# A nanobody against a PqqD family chaperone

The surface this nanobody covers is made of a few β-strands, their adjoining loops and a neighbouring helix, and it mixes acidic side chains with hydrophobic ones. It belongs to a PqqD family peptide modification chaperone from Nocardioides. All structures and outcomes described here are predictions from models, and none has been checked by experiment.

Target sequence: MTRPSRVARSAWTDWYVDGDDSAVFVDDQVLVLSPLATRLLHHVDGEVTVASLADALVREFGAPAGGDATAATEAVVGELTASGVLVEVAG

Starting nanobody: QVQLVETGGGLVQAGGSLRLSCAASGNSISLYAMGWYRQAPGKQRELVAAILRGGGAMYADSVQGRFTISRDNAKNAVYLQMNSLTPEDTAVYFCNAQKVTDIASVSSPQYWGQGTQVTVSS

The two are predicted to dock like this:
């Protein structure tokens, strides 16, 4: 089975967490993160797999209603990667 | 589906103070992260301050300690208190609202006011 993509935090300036929400300062922009994205980002320590993030999020929020936890996690990772908060890691 | 109107701009001498107000309608600001951005002629729009739904605030380095963002959800309004103004603070100031969802959300959709001019003379 092909292993899922790995991700890591990109090079940002600051991360400010306020309760369930947070904001990241990337390239002179403020990016406001949802509670789900905030908790996901807490679990990105070094290089991690999407599978490990999905497991962590299920433990904190429970399985998503009507959905696959891995698919929901991939969607969040995709948005964070596209925005420059996360970076895909080869290999 | 939130509409934002800024007021409180004007001409002020260096060292002076102004208080900007942002009145929101169409939806409650309790659902939004709110912010103030500014744009000087020939420059890109830049963050001044942001305030999250829980009340946590962040500031650009250039305004830290001089400006204070606040929100009043009951009045559906956001404020920017600007003290110790310098000519470098001269800009059009825009109120911003960002809706946050239960899924990862990165500044979409964003709503902007039309802006209010702040001019700081030396």
């Amino acid at each position: 089975m092909t292993r899922p993509s790995r991700v890591a935090r990109s090079a940002w300036t600051d991360w400010y967490v306020d309760g369930d929400d947070s904001a990241v300062f990337v390239d002179d922009q403020v990016l406001v993160l949802s509670p789900l994205a905030t908790r996901l980002l807490h679990h990105v320590d070094g290089e991690v797999t999407v599978a490990s993030l999905a497991d962590a999020l299920v433990r904190e929020f429970g399985a998503p209603a009507g959905g696959d936890a891995t698919a929901a996690t991939e969607a969040v990772v995709g948005e964070l990667t596209a925005s420059g908060v996360l970076v895909e890691v080869a290999g | 589906q939130v509409q934002l109107v800024e007021t409180g701009g004007g001409l002020v001498q260096a060292g002076g103070s102004l208080r900007l107000s942002c009145a929101a309608s169409g939806n409650s600001i309790s659902l939004y992260a709110m912010g103030w951005y500014r744009q000087a002629p020939g420059k890109q729009r830049e963050l001044v301050a942001a305030i999250l739904r829980g009340g946590g605030a962040m500031y650009a380095d250039s305004v830290q300690g001089r400006f204070t963002i606040s929100r009043d959800n009951a009045k559906n309004a956001v404020y920017l208190q600007m003290n110790s103004l310098t000519p470098e603070d001269t800009a059009v100031y825009f109120c911003n609202a960002q809706k946050v969802t239960d899924i990862a959300s990165v500044s979409s959709p964003q709503y902007w006011g039309q802006g209010t001019q702040v001019t700081v003379s030396s």

Residues are numbered sequentially along each chain, without an antibody numbering scheme. At the start, the binder's CDR2 loop meets target D18 and D21, while its CDR3 loop lies across target L31, V32 and S34 and reaches the helix at E79 and S83. Each trial mutates the working design, the best binder so far, and is compared with it.

## The loops beside target D18 and V32

Trial 1 combines L52V, T101I and D102G, and the computed result is weaker binding. Binder L52 in CDR2 rests against target D18, S22 and V32, whereas CDR3 positions 101 and 102 only graze the region around target S34. The variant has no reliable pose. Shortening residue 52 may remove packing, and glycine may loosen CDR3, but these effects cannot be separated.

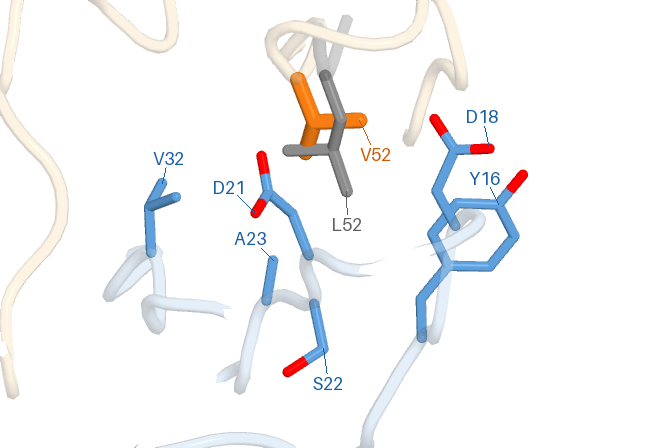
L52V near target D18, S22 and V32, with the old side chain gray, the new one orange and target residues blue. These views use one predicted model apiece and draw its polar contacts as dashes; the text follows the consensus of the predictions, so the two can differ.

If G55R, trial 2, is tested, it should come out about level with the working design. Binder position 55 hydrogen-bonds to target D18 through its backbone, which arginine does as well as glycine. The new charge finds no salt bridge. Elsewhere, binder M58 and S105 gain packing, while I103 loses a hydrogen bond to target S34.

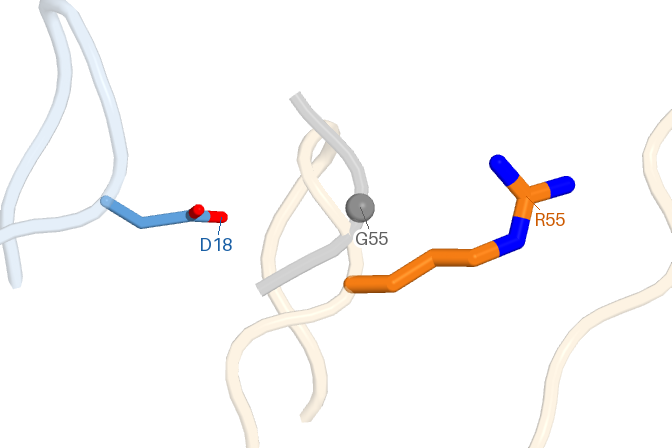
G55R beside target D18.

Introducing L52M, M58I and S105V in trial 3 is predicted to leave binding essentially intact. The flexible methionine at binder position 52 gives up target V32 and reaches D21 and A23. Binder I58, also in CDR2, settles against target Y16, and position 105 in CDR3 remains peripheral. The contacts are rearranged without a net benefit.

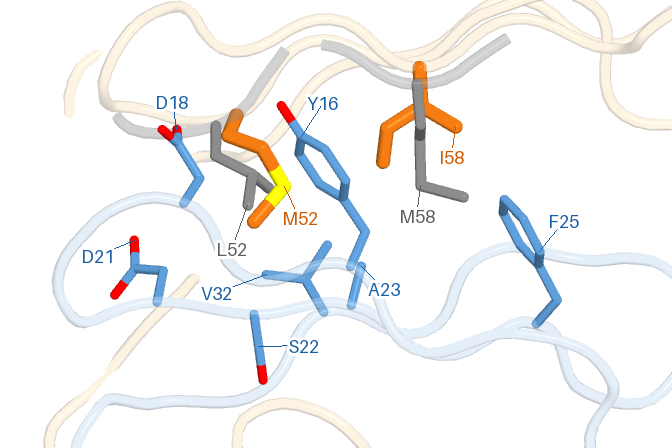
L52M and M58I among target Y16, D18, D21, A23 and V32.

For A33V, T101Y and D102L, trial 4, the calculation gives weaker binding. Binder A33 in CDR1 lies against target V32, where a branched side chain may not fit. The CDR3 mutations add hydrophobic bulk at positions that had little contact. With no dependable pose, the cause remains open.

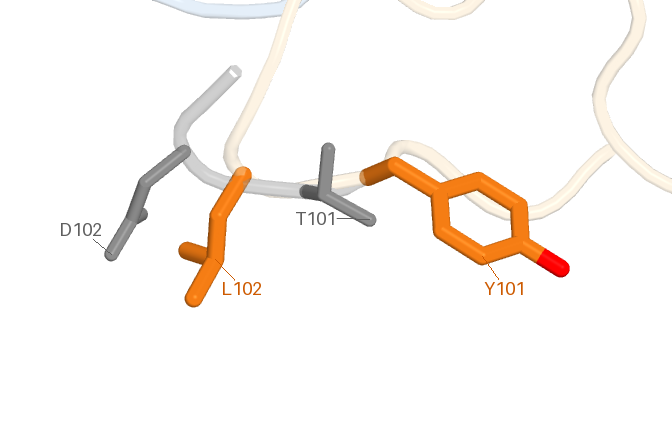
T101Y and D102L, with no target residue close enough to draw.

Trial 5, G55Y with T101N, should finish roughly even with the working design. Binder Y55 keeps the backbone hydrogen bond to target D18, and N101 stays on the fringe of target S34 and P35. Like arginine, tyrosine at position 55 adds no contact of its own.

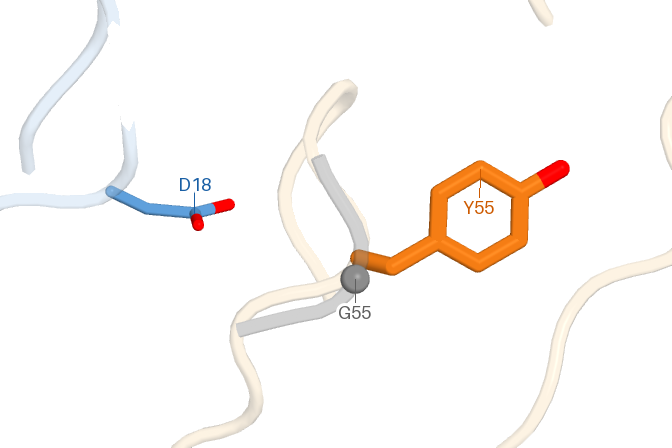
G55Y beside target D18.

## The acidic turn and the helix

Introducing G56T and A104V in trial 6 is expected to raise binding. In CDR2, binder G56 offers target D18 only a backbone hydrogen bond. Threonine keeps it, adds a bond from its hydroxyl and packs against target Y16 and D18. In CDR3, binder residue 104 moves from target E79 to L33 and S83, a plausible setting for the more hydrophobic valine. Either mutation may contribute, and both enter the working design.

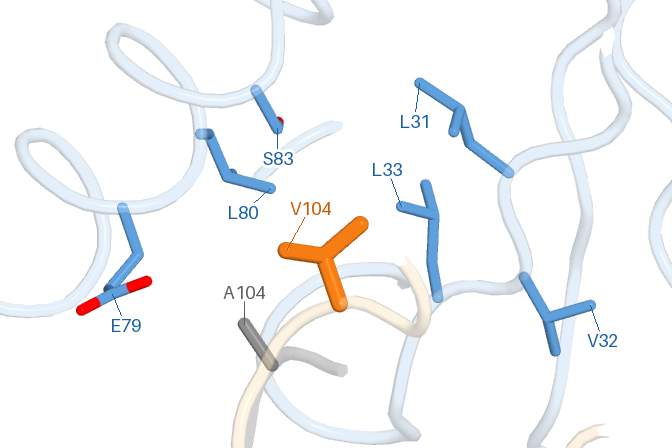
A104V near target L33, E79 and S83, with the old binder laid onto the new pose.

Computed for I103L, trial 7, is practically unaltered binding. Binder I103 now hydrogen-bonds to target S34 and lies against the helix at V76, E79 and L80. Leucine keeps a backbone bond to S34 but loses the helix packing. Binder V106 meanwhile gains target L33 and L80, which may compensate.

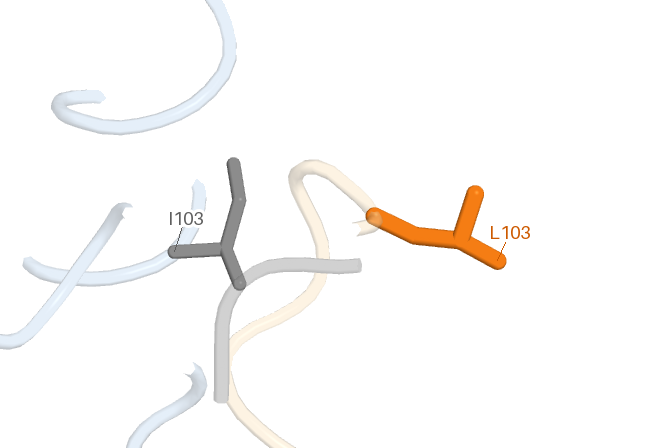
I103L, with the old binder laid onto the new pose and no target residue close enough to draw.

If G54R, trial 8, is tested, it should come out ahead of the working design. Binder G54 has only a backbone hydrogen bond to target D18. Arginine retains it, lies along D18, bonds to that residue's backbone and forms salt bridges with target D20 and D21. A long, positive side chain suits this cluster of carboxylates, and because the mutation is made alone, the gain can be assigned to it. R54 is carried forward.

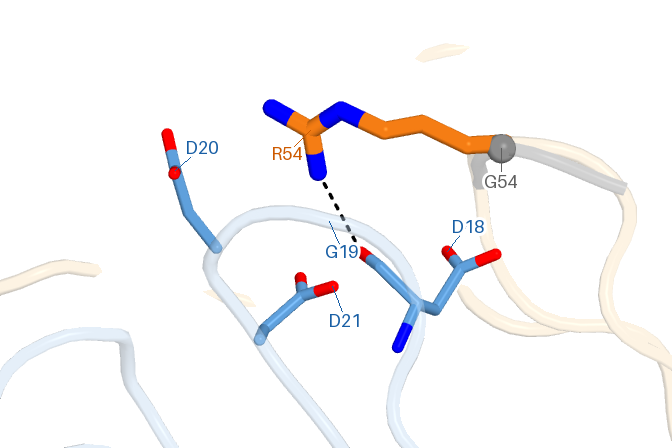
G54R at target D18, G19, D20 and D21.

Introducing G55L and T56S in trial 9 is predicted to lower binding. Binder position 55 hardly meets target D18 before or after. Serine at 56 preserves the hydrogen bonds to D18 but lacks threonine's methyl group and loses target Y16. The pose also shifts, so the cost could come from lost packing, a less adaptable CDR2 turn, or both.

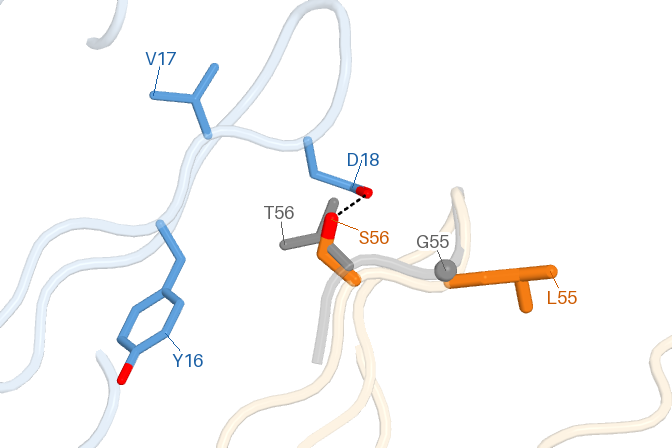
G55L and T56S beside target Y16, V17 and D18.

For R53Q and V106Q, trial 10, modelled binding is weaker. Glutamine at binder position 53 keeps the backbone bond to target D18 but cannot replace the salt bridge to D21. At binder position 106, valine's packing with target L33, E79 and L80 gives way to contact with L31 and S83. Losing a charge pair and putting an amide at a largely hydrophobic site are both plausible costs.

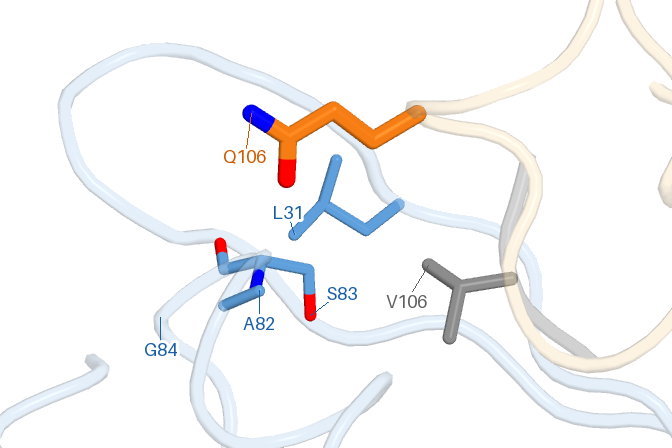
V106Q near target L31 and S83, with the old binder laid onto the new pose.

## The CDR2 turn and the CDR3 flank

Trial 11, with L52N, G55N and V106Y, should fall far behind the working design. Binder L52 contacts target D18, S22 and A23, G55 contributes little, and V106 fits between target L33 and the helix. No trustworthy pose emerges. Tyrosine may be too large for the valine's site, though the two asparagines could also matter.

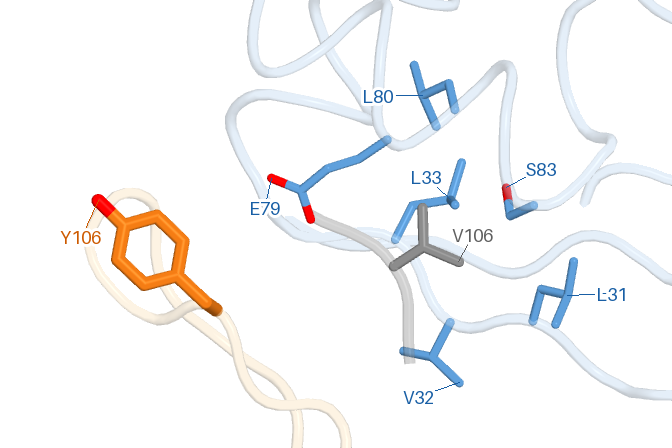
V106Y near target L33, E79 and L80, with the variant laid onto the earlier design's pose.

Introducing R53E, R54H and S108H in trial 12 is predicted to lower binding sharply. The binder loses both arginines that pair with target D20 and D21, while S108 in CDR3 has no steady contact to lose. The variant cannot be placed reliably. Glutamate facing aspartates, beside a shorter and mostly neutral histidine, is the likeliest explanation.

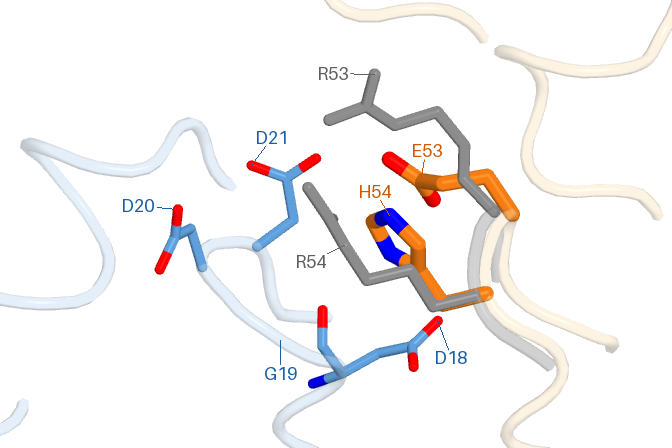
R53E and R54H beside target D18, D20 and D21.

Computed for G55A and S105Y, trial 13, is weaker binding. Binder residue 55 still only brushes target D18. At binder position 105, serine's hydrogen bond to target E79 becomes a packing contact from tyrosine, and binder Q98 loses its bond to the backbone of target V30. The ring may be too bulky here, although G55A could share the cost.

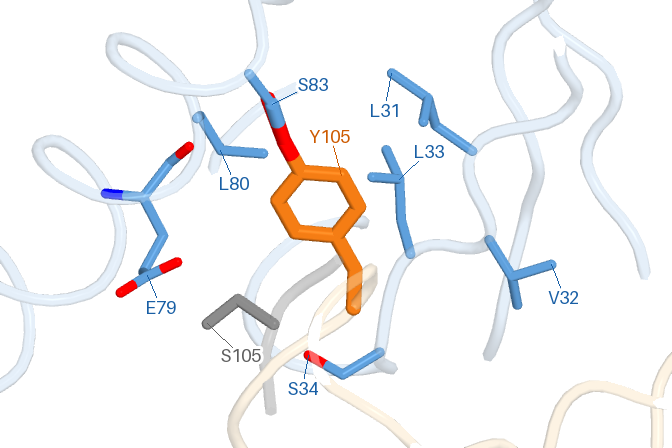
S105Y near target S34, E79 and L80.

If L52K and P109F, trial 14, are tested together, they should trail the working design by a wide margin. Lysine replaces the binder leucine that lies against target D18, S22 and A23. Binder P109 has no steady contact but may shape CDR3. No convincing pose is found, so contacts cannot explain the result, but a positive charge near target D18 is evidently no guarantee of a gain.

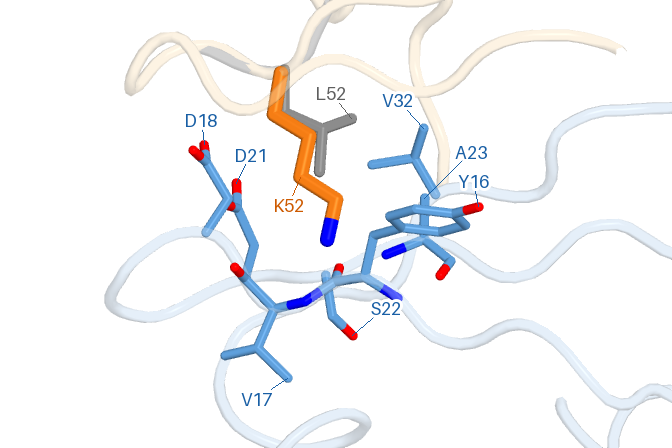
L52K near target D18, S22 and A23, with the variant laid onto the earlier design's pose.

## The target strands and their neighbouring loops

Introducing Q98I and S105A in trial 15 is expected to raise binding. In CDR3, binder I98 gives up glutamine's hydrogen bond to the backbone of target V30 and packs against both V30 and V32, a good hydrophobic match. Binder A105 loses the serine hydroxyl but nestles against target V76 and E79, with backbone hydrogen bonds to S34 and E79. Binder I103 once held similar contacts, which suggests that the loop has reseated. Both mutations are kept, and they share the credit.

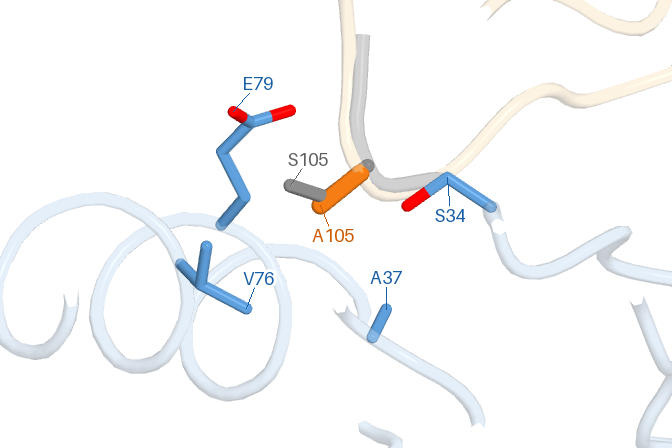
S105A among target S34, A37, V76 and E79.

For A57G, V100L and S107P, trial 16, computed binding is much weaker. Binder position 57 remains marginal to target Y16, and L100 meets target D21 and V32 just as valine does. The clearest change is at binder S107, whose backbone pairs with that of target V32. Proline has no amide hydrogen and restricts the chain, and the pairing disappears. Binder Y37 and A105 also lose hydrogen bonds to target V30 and S34, consistent with proline disturbing the fit along this strand.

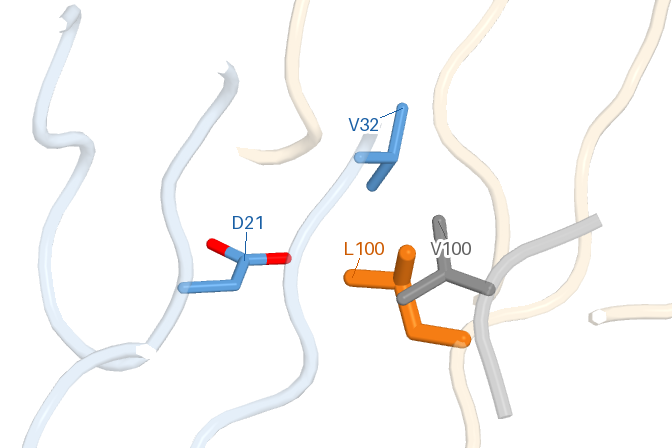
V100L between target D21 and V32.

Trial 17, combining L52E, M58I and V104S, should come out ahead of the working design. Binder E52 packs against target Y16, D18 and A23 and hydrogen-bonds to the backbone of A23, despite sitting near the like charge of D18. Binder I58 keeps methionine's contacts with target Y16 and V30, and position 104 is peripheral both before and after. In the framework, binder Y37 gains packing with target Q29, and L47 a backbone bond with target D28. The added hydrogen bonds may outweigh the repulsion, but no mutation is isolated. All three are carried forward.

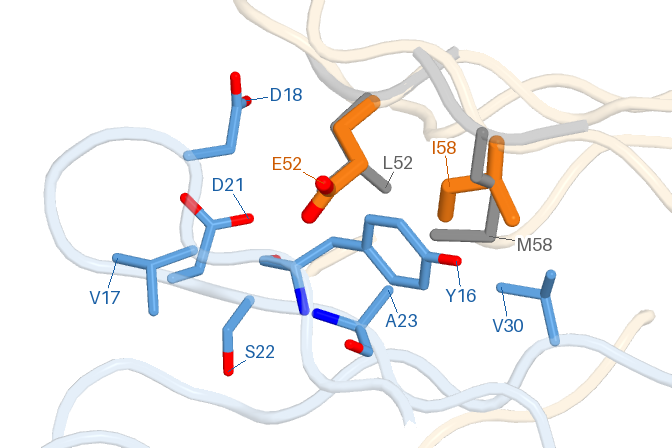
L52E and M58I near target Y16, D18, A23 and V30.

Introducing R54N, S104R and S108F in trial 18 is predicted to lower binding greatly. Asparagine lacks the reach and charge with which binder R54 pairs with target D21. The other mutations enlarge binder residues that only skim the target, near E79 and V30 respectively. No reliable pose remains, and any of the three could contribute.

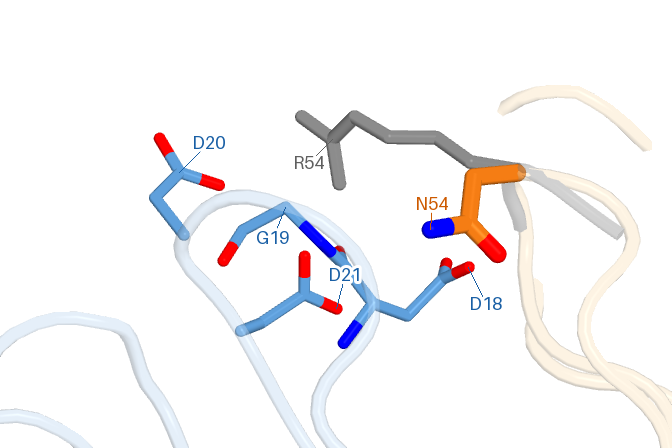
R54N near target D18, D20 and D21, with the variant laid onto the earlier design's pose.

Computed for R54F, trial 19, is far weaker binding. Phenylalanine can supply neither binder R54's side-chain hydrogen bond to the backbone of target D18 nor its salt bridge to D21, and the variant has no credible pose. This single mutation suggests that the site needs arginine's polar, charged tip, and that bulk is no substitute.

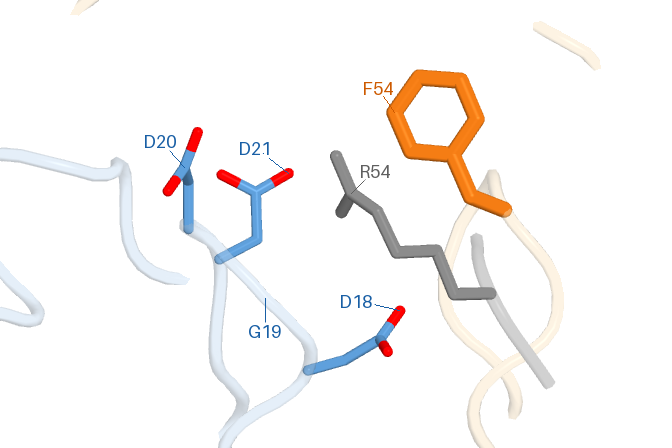
R54F beside target D18, D20 and D21.

## The whole interface

The best design is the one from trial 17, which differs from the start by L52E, G54R, G56T, M58I, Q98I, A104S and S105A. It is predicted to bind far better than the starting nanobody, with a confidently modelled interface.

Final nanobody: QVQLVETGGGLVQAGGSLRLSCAASGNSISLYAMGWYRQAPGKQRELVAAIERRGTAIYADSVQGRFTISRDNAKNAVYLQMNSLTPEDTAVYFCNAIKVTDISAVSSPQYWGQGTQVTVSS

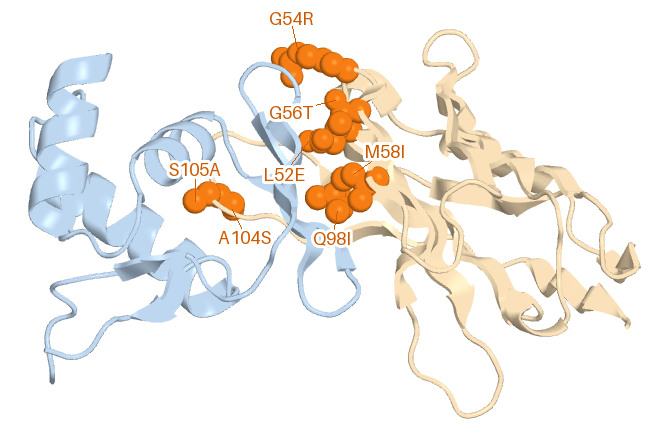
The final complex, with the target pale blue, the binder pale orange and side chains that differ from the start as orange spheres.

At the target's acidic turn, D18 to D21, the predictions favor arginine at binder positions 53 and 54, with the strongest evidence at 54. They also favor threonine at 56, which hydrogen-bonds to target D18. Glutamate at binder position 52 can bond to the backbone of target A23, although its support comes only from a combined mutation.

Over target V30 and V32, the predictions favor branched hydrophobic side chains such as binder I58, I98 and V100, alongside framework contacts from Y37 and L47. Toward the helix, they favor a small residue at binder position 105 and a compact hydrophobic one at 106, with the backbone of 107 free to pair with target V32.

The changes to avoid are removing either arginine's charge, placing proline at 107, and putting aromatic rings at 105 or 106 or an amide at 106, though most of these were tried only in combination. Enlarging the peripheral binder positions 55, 101, 102 and 108 brings no predicted gain in any variant tried.